Biochemist: The target is the KH-like domain of the GTPase Der from Campylobacter jejuni.

Target sequence: QKIQTSKLNTLIENATRAHPLPHDYGKLVKIYYAVQYDLAPPKIALIMNRPKALHFSYKRYLQNQIRKEFNFEGVPLVIASRKKG

Starting minibinder: SRELDAFVADAERALREGVGLRANLKRVERRRDAILAREARKVRRAMGGPSEARDDAVIDALERVMDRLWPLRKELRRLVAEEDARRGGPPNQ

In silico complex, binder last:
């Protein structure tokens, strides 16, 4: 369903604090914010400085955190990463 | 959009006055979600059925809203946190 944007971003902030994104060629990888852009299936965009550094394992980690917090168990969940424009 | 511009101007005015910071933050967060939903619907209506191009256009539209409101929200969160620290913690809602 629809996730409140503030709750989504709090979850992302907490998740990255608990399990920091690895550096990409010595450079900081940062998620500036997240926004949900579709409902069925839920699709979330991460706006980042280095979106290509969001590897599958980290994307899966975030999916698991989101499913647990917002009760999306068994629901397909799409995460896209985009470079901040 | 003119709606977003007007809302930002009102919220910035409230920020400068320094009154009702916590209420202003909550209002910005609620209004943001409403505007995000409306902008997504507008793009979907304009571009028809599902596609990667439509998803990209929705994300672009939502990014514009987020970027407009993110700095204001960040400043409001900072000021609320400072106010809470001076008062020994957040008040009950």
């Amino acid at each position: 369903q629809k996730i409140q944007t503030s709750k989504l971003n709090t979850l992302i902030e907490n998740a990255t604090r608990a399990h920091p994104l690895p550096h990409d060629y010595g450079k900081l990888v940062k998620i500036y914010y997240a926004v949900q852009y579709d409902l069925a299936p839920p699709k979330i965009a991460l706006i980042m400085n280095r979106p290509k550094a969001l590897h599958f394992s980290y994307k899966r980690y975030l999916q698991n955190q989101i499913r647990k917090e917002f009760n999306f168990e068994g629901v397909p969940l799409v995460i896209a990463s985009r470079k901040k424009g | 959009s003119r709606e977003l511009d007007a809302f930002v101007a009102d919220a910035e005015r409230a920020l400068r006055e320094g009154v009702g910071l916590r209420a202003n933050l909550k209002r910005v967060e609620r209004r943001r979600d409403a505007i995000l939903a409306r902008e997504a619907r507008k793009v979907r209506r304009a571009m028809g059925g599902p596609s990667e191009a439509r998803d990209d256009a929705v994300i672009d539209a939502l990014e514009r809203v987020m970027d407009r409101l993110w700095p204001l929200r960040k400043e409001l969160r900072r000021l609320v946190a400072e106010e809470d620290a001076r008062r020994g913690g957040p008040p009950n809602q």

All structures and effects on binding here are computed, not measured.

The first variant combines E63M and W70H in binder helix 3. What happens?

Structural biologist: E63 hydrogen-bonds to the backbone of target G85, and W70 rests against target N9 and Y33. The pair is predicted to strengthen binding and carries forward. M63 now meets target I47, while H70 keeps the Y33 contact and hydrogen-bonds to the backbone of target Y32. Either the hydrophobic contact or the new bond could be responsible.

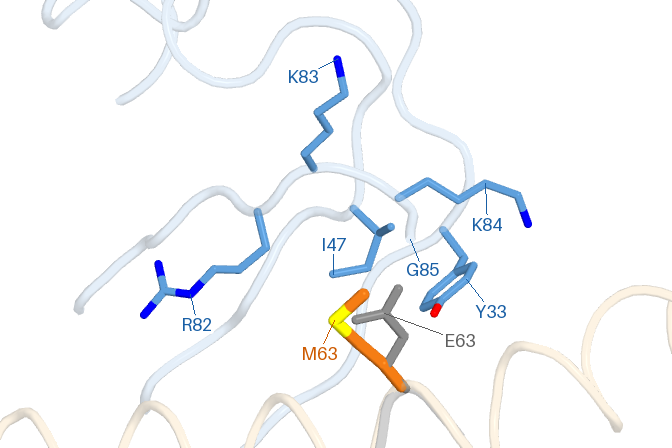
E63M near target I47 and G85, with the old side chain gray, the new one orange and target residues blue. Each close-up shows one of several predicted models, with close polar atoms joined by dashes; the text counts only contacts that most of the models share.

Biochemist: What about L62F, also in helix 3?

Structural biologist: L62 lies against target V35 and Y37. Predicted binding is essentially unchanged, so leucine stays. Phenylalanine touches the same pair, suggesting that this patch accepts either hydrophobic side chain.

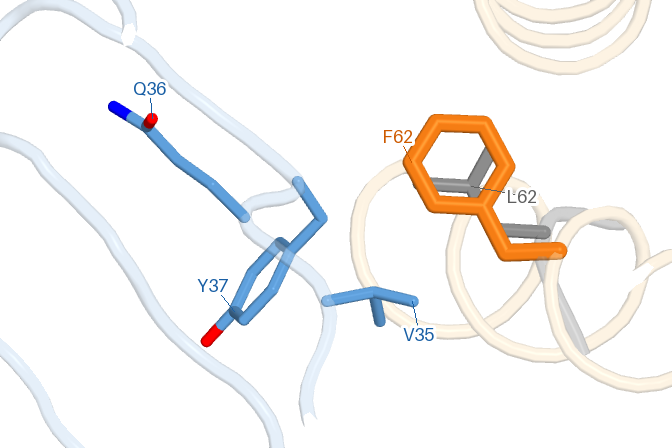
L62F beside target V35, Q36 and Y37.

Biochemist: And D33H, in helix 2?

Structural biologist: D33 hydrogen-bonds to the side chain and backbone of target T5. Histidine is predicted to weaken binding. It keeps both bonds and reaches target K2 and Q4, but binder R32 loses target T5 and binder L36 loses target V35. The ring may disturb neighboring packing.

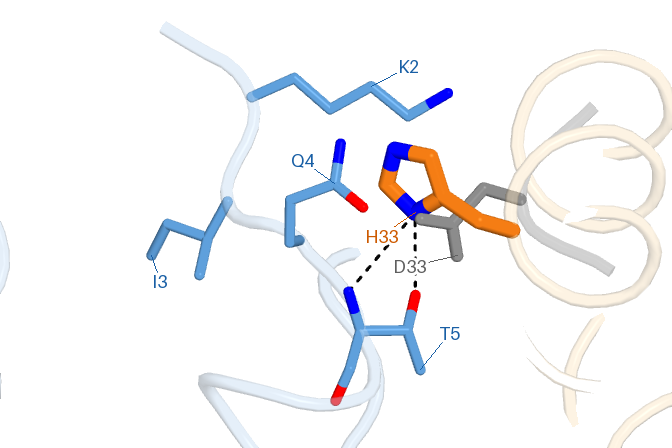
D33H with target K2, Q4 and T5.

Biochemist: Next door, what does R32K do?

Structural biologist: R32 leans on target T5. This edit is predicted to weaken binding. Lysine retains both the charge and the contact, and although binder L36 slips off target V35, the contacts offer no clear explanation.

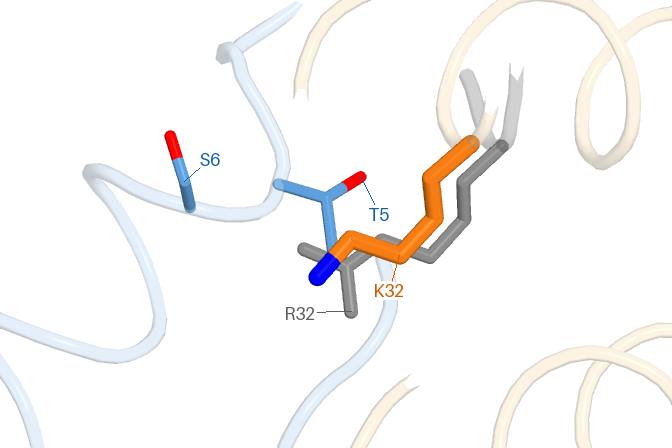
R32K beside target T5 and S6.

Biochemist: How do D33T, D55Y, L62N and H70M fare together?

Structural biologist: D33 bonds to target T5, and D55, in helix 3, touches target Y37 and forms a salt bridge with target K43. L62 covers target V35 and Y37, and H70 engages target Y32 and Y33. The combination is predicted to weaken binding greatly, leaving no reliable bound arrangement. Polar asparagine on a hydrophobic patch is one suspect among several.

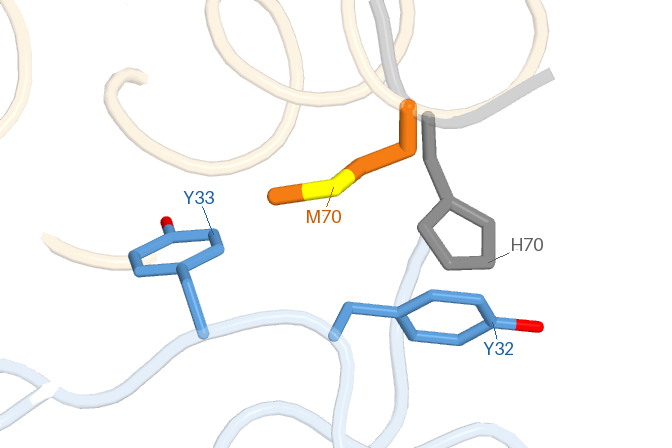
H70M near target Y32 and Y33, with the old binder overlaid on the new pose.

Biochemist: What about R45A with H70Y?

Structural biologist: R45, in helix 2, has no lasting target contact, while H70 holds target Y33 and the Y32 backbone. This variant is predicted to weaken binding slightly. Neither new residue settles against the target, and binder M66 loses target V35. Losing histidine's contacts is a plausible cause, though the edits are not separated.

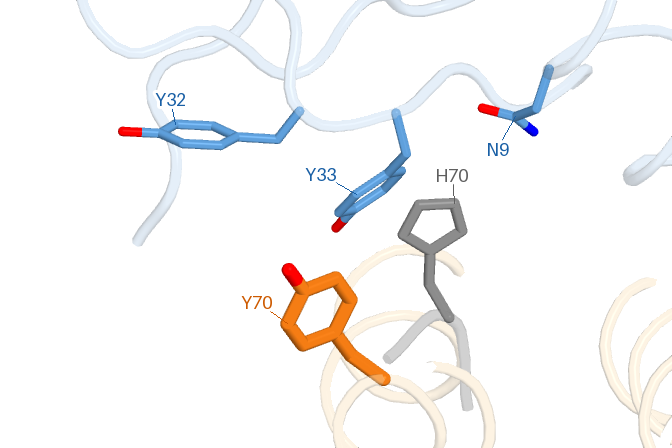
H70Y with target N9, Y32 and Y33.

Biochemist: And D55M with H70V?

Structural biologist: D55 pairs with target K43 and touches Y37, though it sits near the target's like-charged D38. H70 bonds to the target's Y32 backbone. Much weaker binding is predicted, and the binder's placement becomes uncertain. Neither new side chain can make those polar interactions, which may explain the loss.

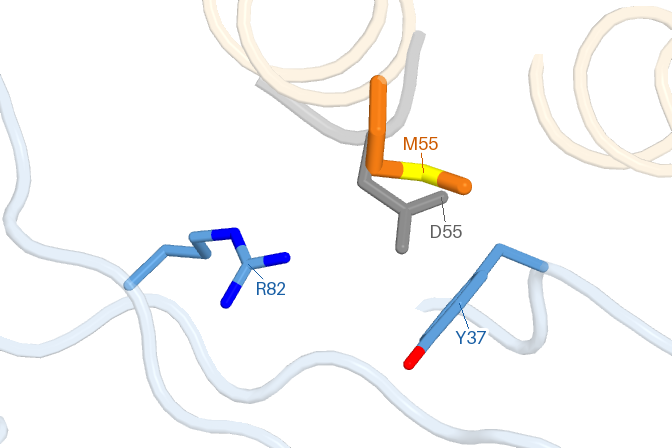
D55M near target Y37 and R82, with the old binder overlaid on the new pose.

Biochemist: What does D33N do?

Structural biologist: D33 makes its two hydrogen bonds to target T5. Predicted binding stays level, and the edit is not kept. Asparagine only grazes T5, while binder E29 and R32 gain hydrogen bonds to target S6, perhaps compensating.

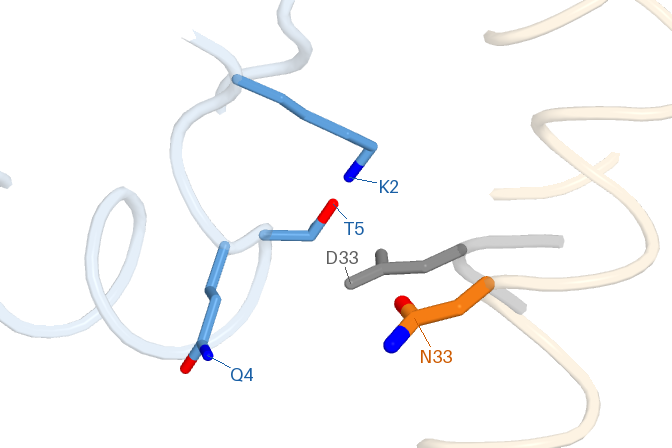
D33N beside target K2, Q4 and T5.

Biochemist: And A46R, in helix 2?

Structural biologist: A46 has no stable partner on the target. The edit makes no appreciable difference to predicted binding, so alanine stays. Arginine finds no partner either, probably because the position lies outside the interface.

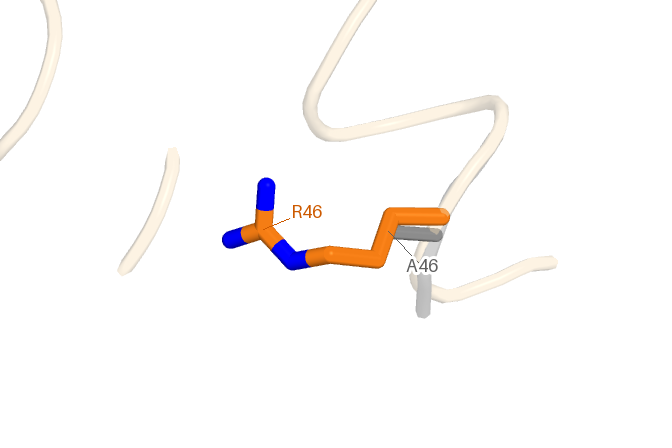
A46R, with no target residue near enough to draw.

Biochemist: What comes of D33S, D55I, V58Y and I59K?

Structural biologist: D33 bonds to target T5 and D55 to target K43. In helix 3, D55, V58 and I59 all touch target Y37, with I59 also reaching target A45 and R82. These edits are predicted to weaken binding sharply, and no dependable pose emerges. Lysine near the positive R82 could be costly, as could crowding or the missing salt bridge.

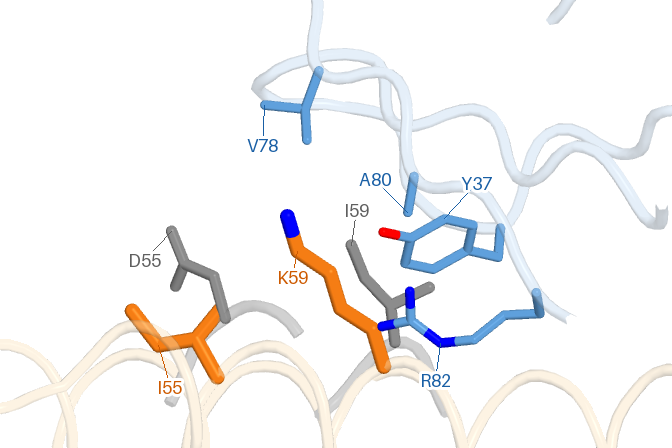
I59K and D55I near target Y37 and R82, with the old binder overlaid on the new pose.

Biochemist: How about M63K?

Structural biologist: M63 sits against target I47. Binding is predicted to hold steady, and methionine stays. Lysine still touches I47 and adds a hydrogen bond to the backbone of target K83. Its long hydrocarbon stem probably stands in for methionine.

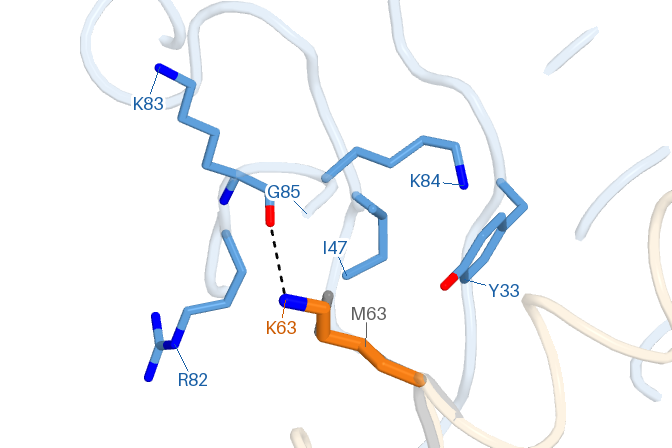
M63K with target I47 and K83.

Biochemist: And D33N, I59D, M66S and R73S together?

Structural biologist: D33 bonds to target T5, and I59 contacts target Y37, A45 and R82. Farther along helix 3, M66 spans target T5, Y33 and V35, while R73 brushes target S6. The set is predicted to weaken binding greatly, with no trustworthy docking. Replacing two hydrophobic residues with small polar ones may strip the interface's core, but no single edit can be blamed.

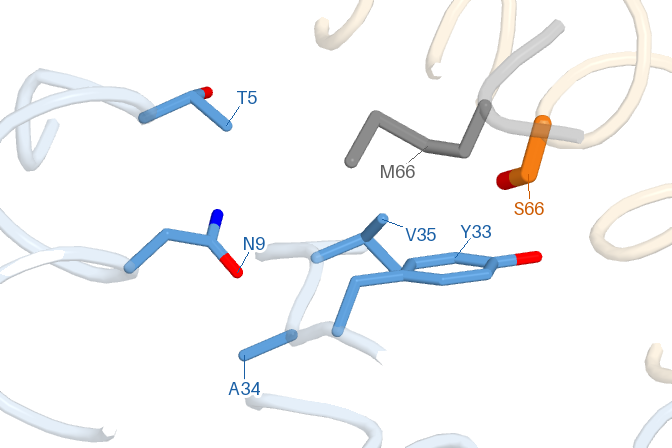
M66S among target T5, Y33 and V35.

Biochemist: What does R32M do?

Structural biologist: R32 rests on target T5. Methionine is predicted to strengthen binding slightly and joins the best design so far. It keeps that contact, while binder D33 gains a salt bridge to target K2 and binder R73 bonds to the backbone of target S6. Packing against T5 apparently needs no positive charge.

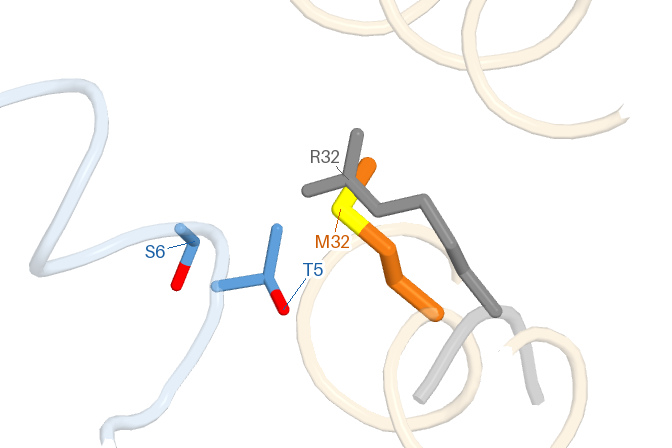
R32M beside target T5 and S6.

Biochemist: On that background, what about D33L?

Structural biologist: D33 now pairs with target K2, touches Q4 and bonds to T5. Predicted binding is about the same, so aspartate remains. Leucine lies against K2 and Q4 without the polar bonds, suggesting that packing can replace them.

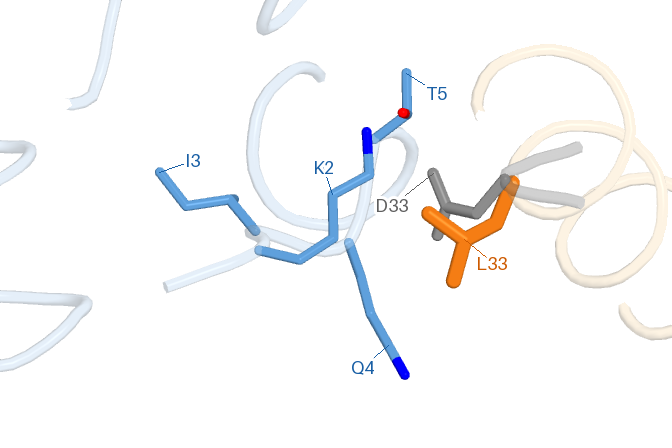
D33L with target K2, Q4 and T5.

Biochemist: How do M32R, L62F, R73W and E83D fare?

Structural biologist: M32 touches target T5, L62 covers target V35 and Y37, and R73 hydrogen-bonds to target S6 and T10. E83, in helix 3, has no steady partner. Together the edits are predicted to strengthen binding slightly, and all carry forward. Binder R32 and F62 keep their positions' contacts, and D83 stays unengaged. W73 lies against target S6 and N9, while binder R44 gains a salt bridge to target D38 and binder R77 bonds to target T10. Tryptophan's broad ring may help, but its effect is not isolated.

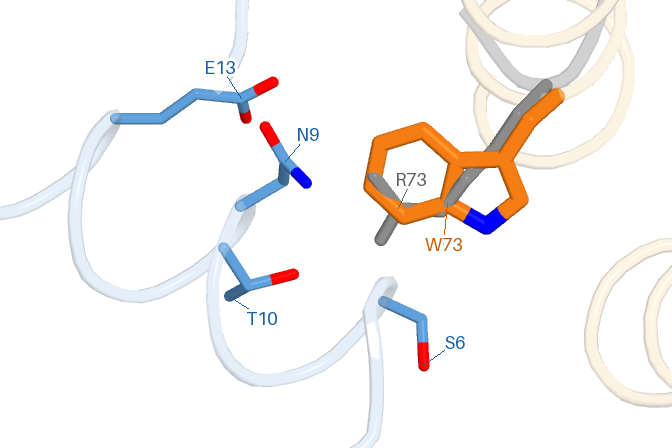
R73W near target S6, N9, T10 and E13.

Biochemist: And R32Y with D56W?

Structural biologist: R32 touches target T5, and D56, in helix 3, forms a salt bridge with target R82. The pair is predicted to weaken binding slightly against the best design so far. Tyrosine meets target T5 and S6, tryptophan leans on R82, and binder V58 loses target Y37. The added packing may not repay the loss of two salt bridges, D56's and that of binder R44 with target D38.

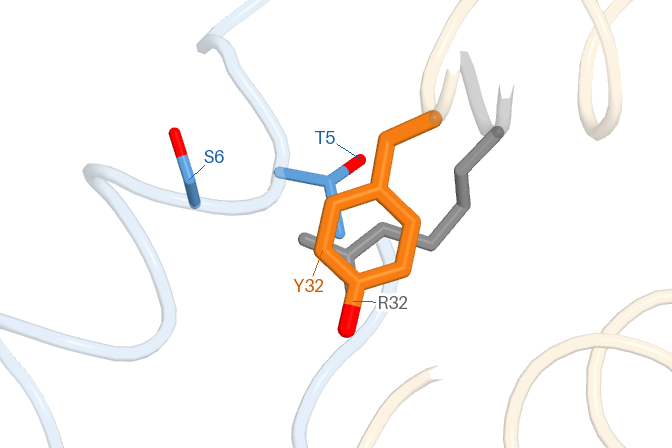
R32Y beside target T5 and S6.

Biochemist: Which design is best overall?

Structural biologist: The one carrying L62F, E63M, W70H, R73W and E83D, predicted to bind far more strongly than the start: SRELDAFVADAERALREGVGLRANLKRVERRRDAILAREARKVRRAMGGPSEARDDAVIDAFMRVMDRLHPLWKELRRLVAEDDARRGGPPNQ

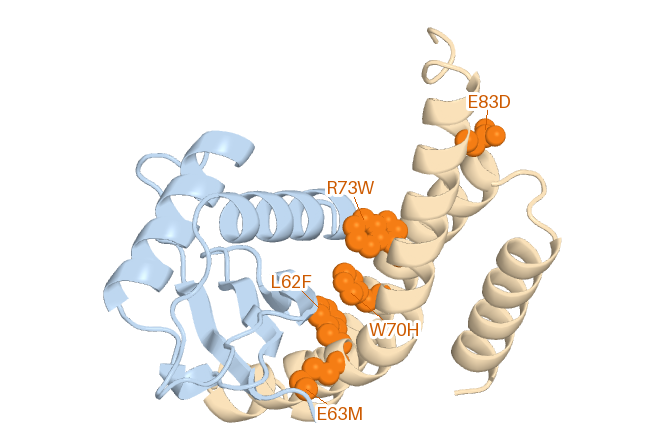
The final complex, with the target pale blue, the binder pale orange and side chains that differ from the start as orange spheres.

Biochemist: So what does this target want from a binder?

Structural biologist: The predictions favor a hydrophobic face on helix 3, with binder V58, I59, leucine or phenylalanine at 62, and M66 covering target Y33, V35, Y37 and A45. They favor a long side chain at 63 against target I47, and histidine at 70 reaching the target's Y32 backbone. Around that core, the best design pairs binder D55, D56, R44 and R77 with target K43, R82, D38 and E13, respectively, and lays W73 against target S6 and N9.

Near target T5, binder position 32 suits methionine or arginine better than lysine, and 33 accepts aspartate, asparagine or leucine better than histidine. The predictions disfavor variants that put polar residues at 59, 62 or 66, or replace D55, D56 or H70, although that evidence comes entirely from combined edits.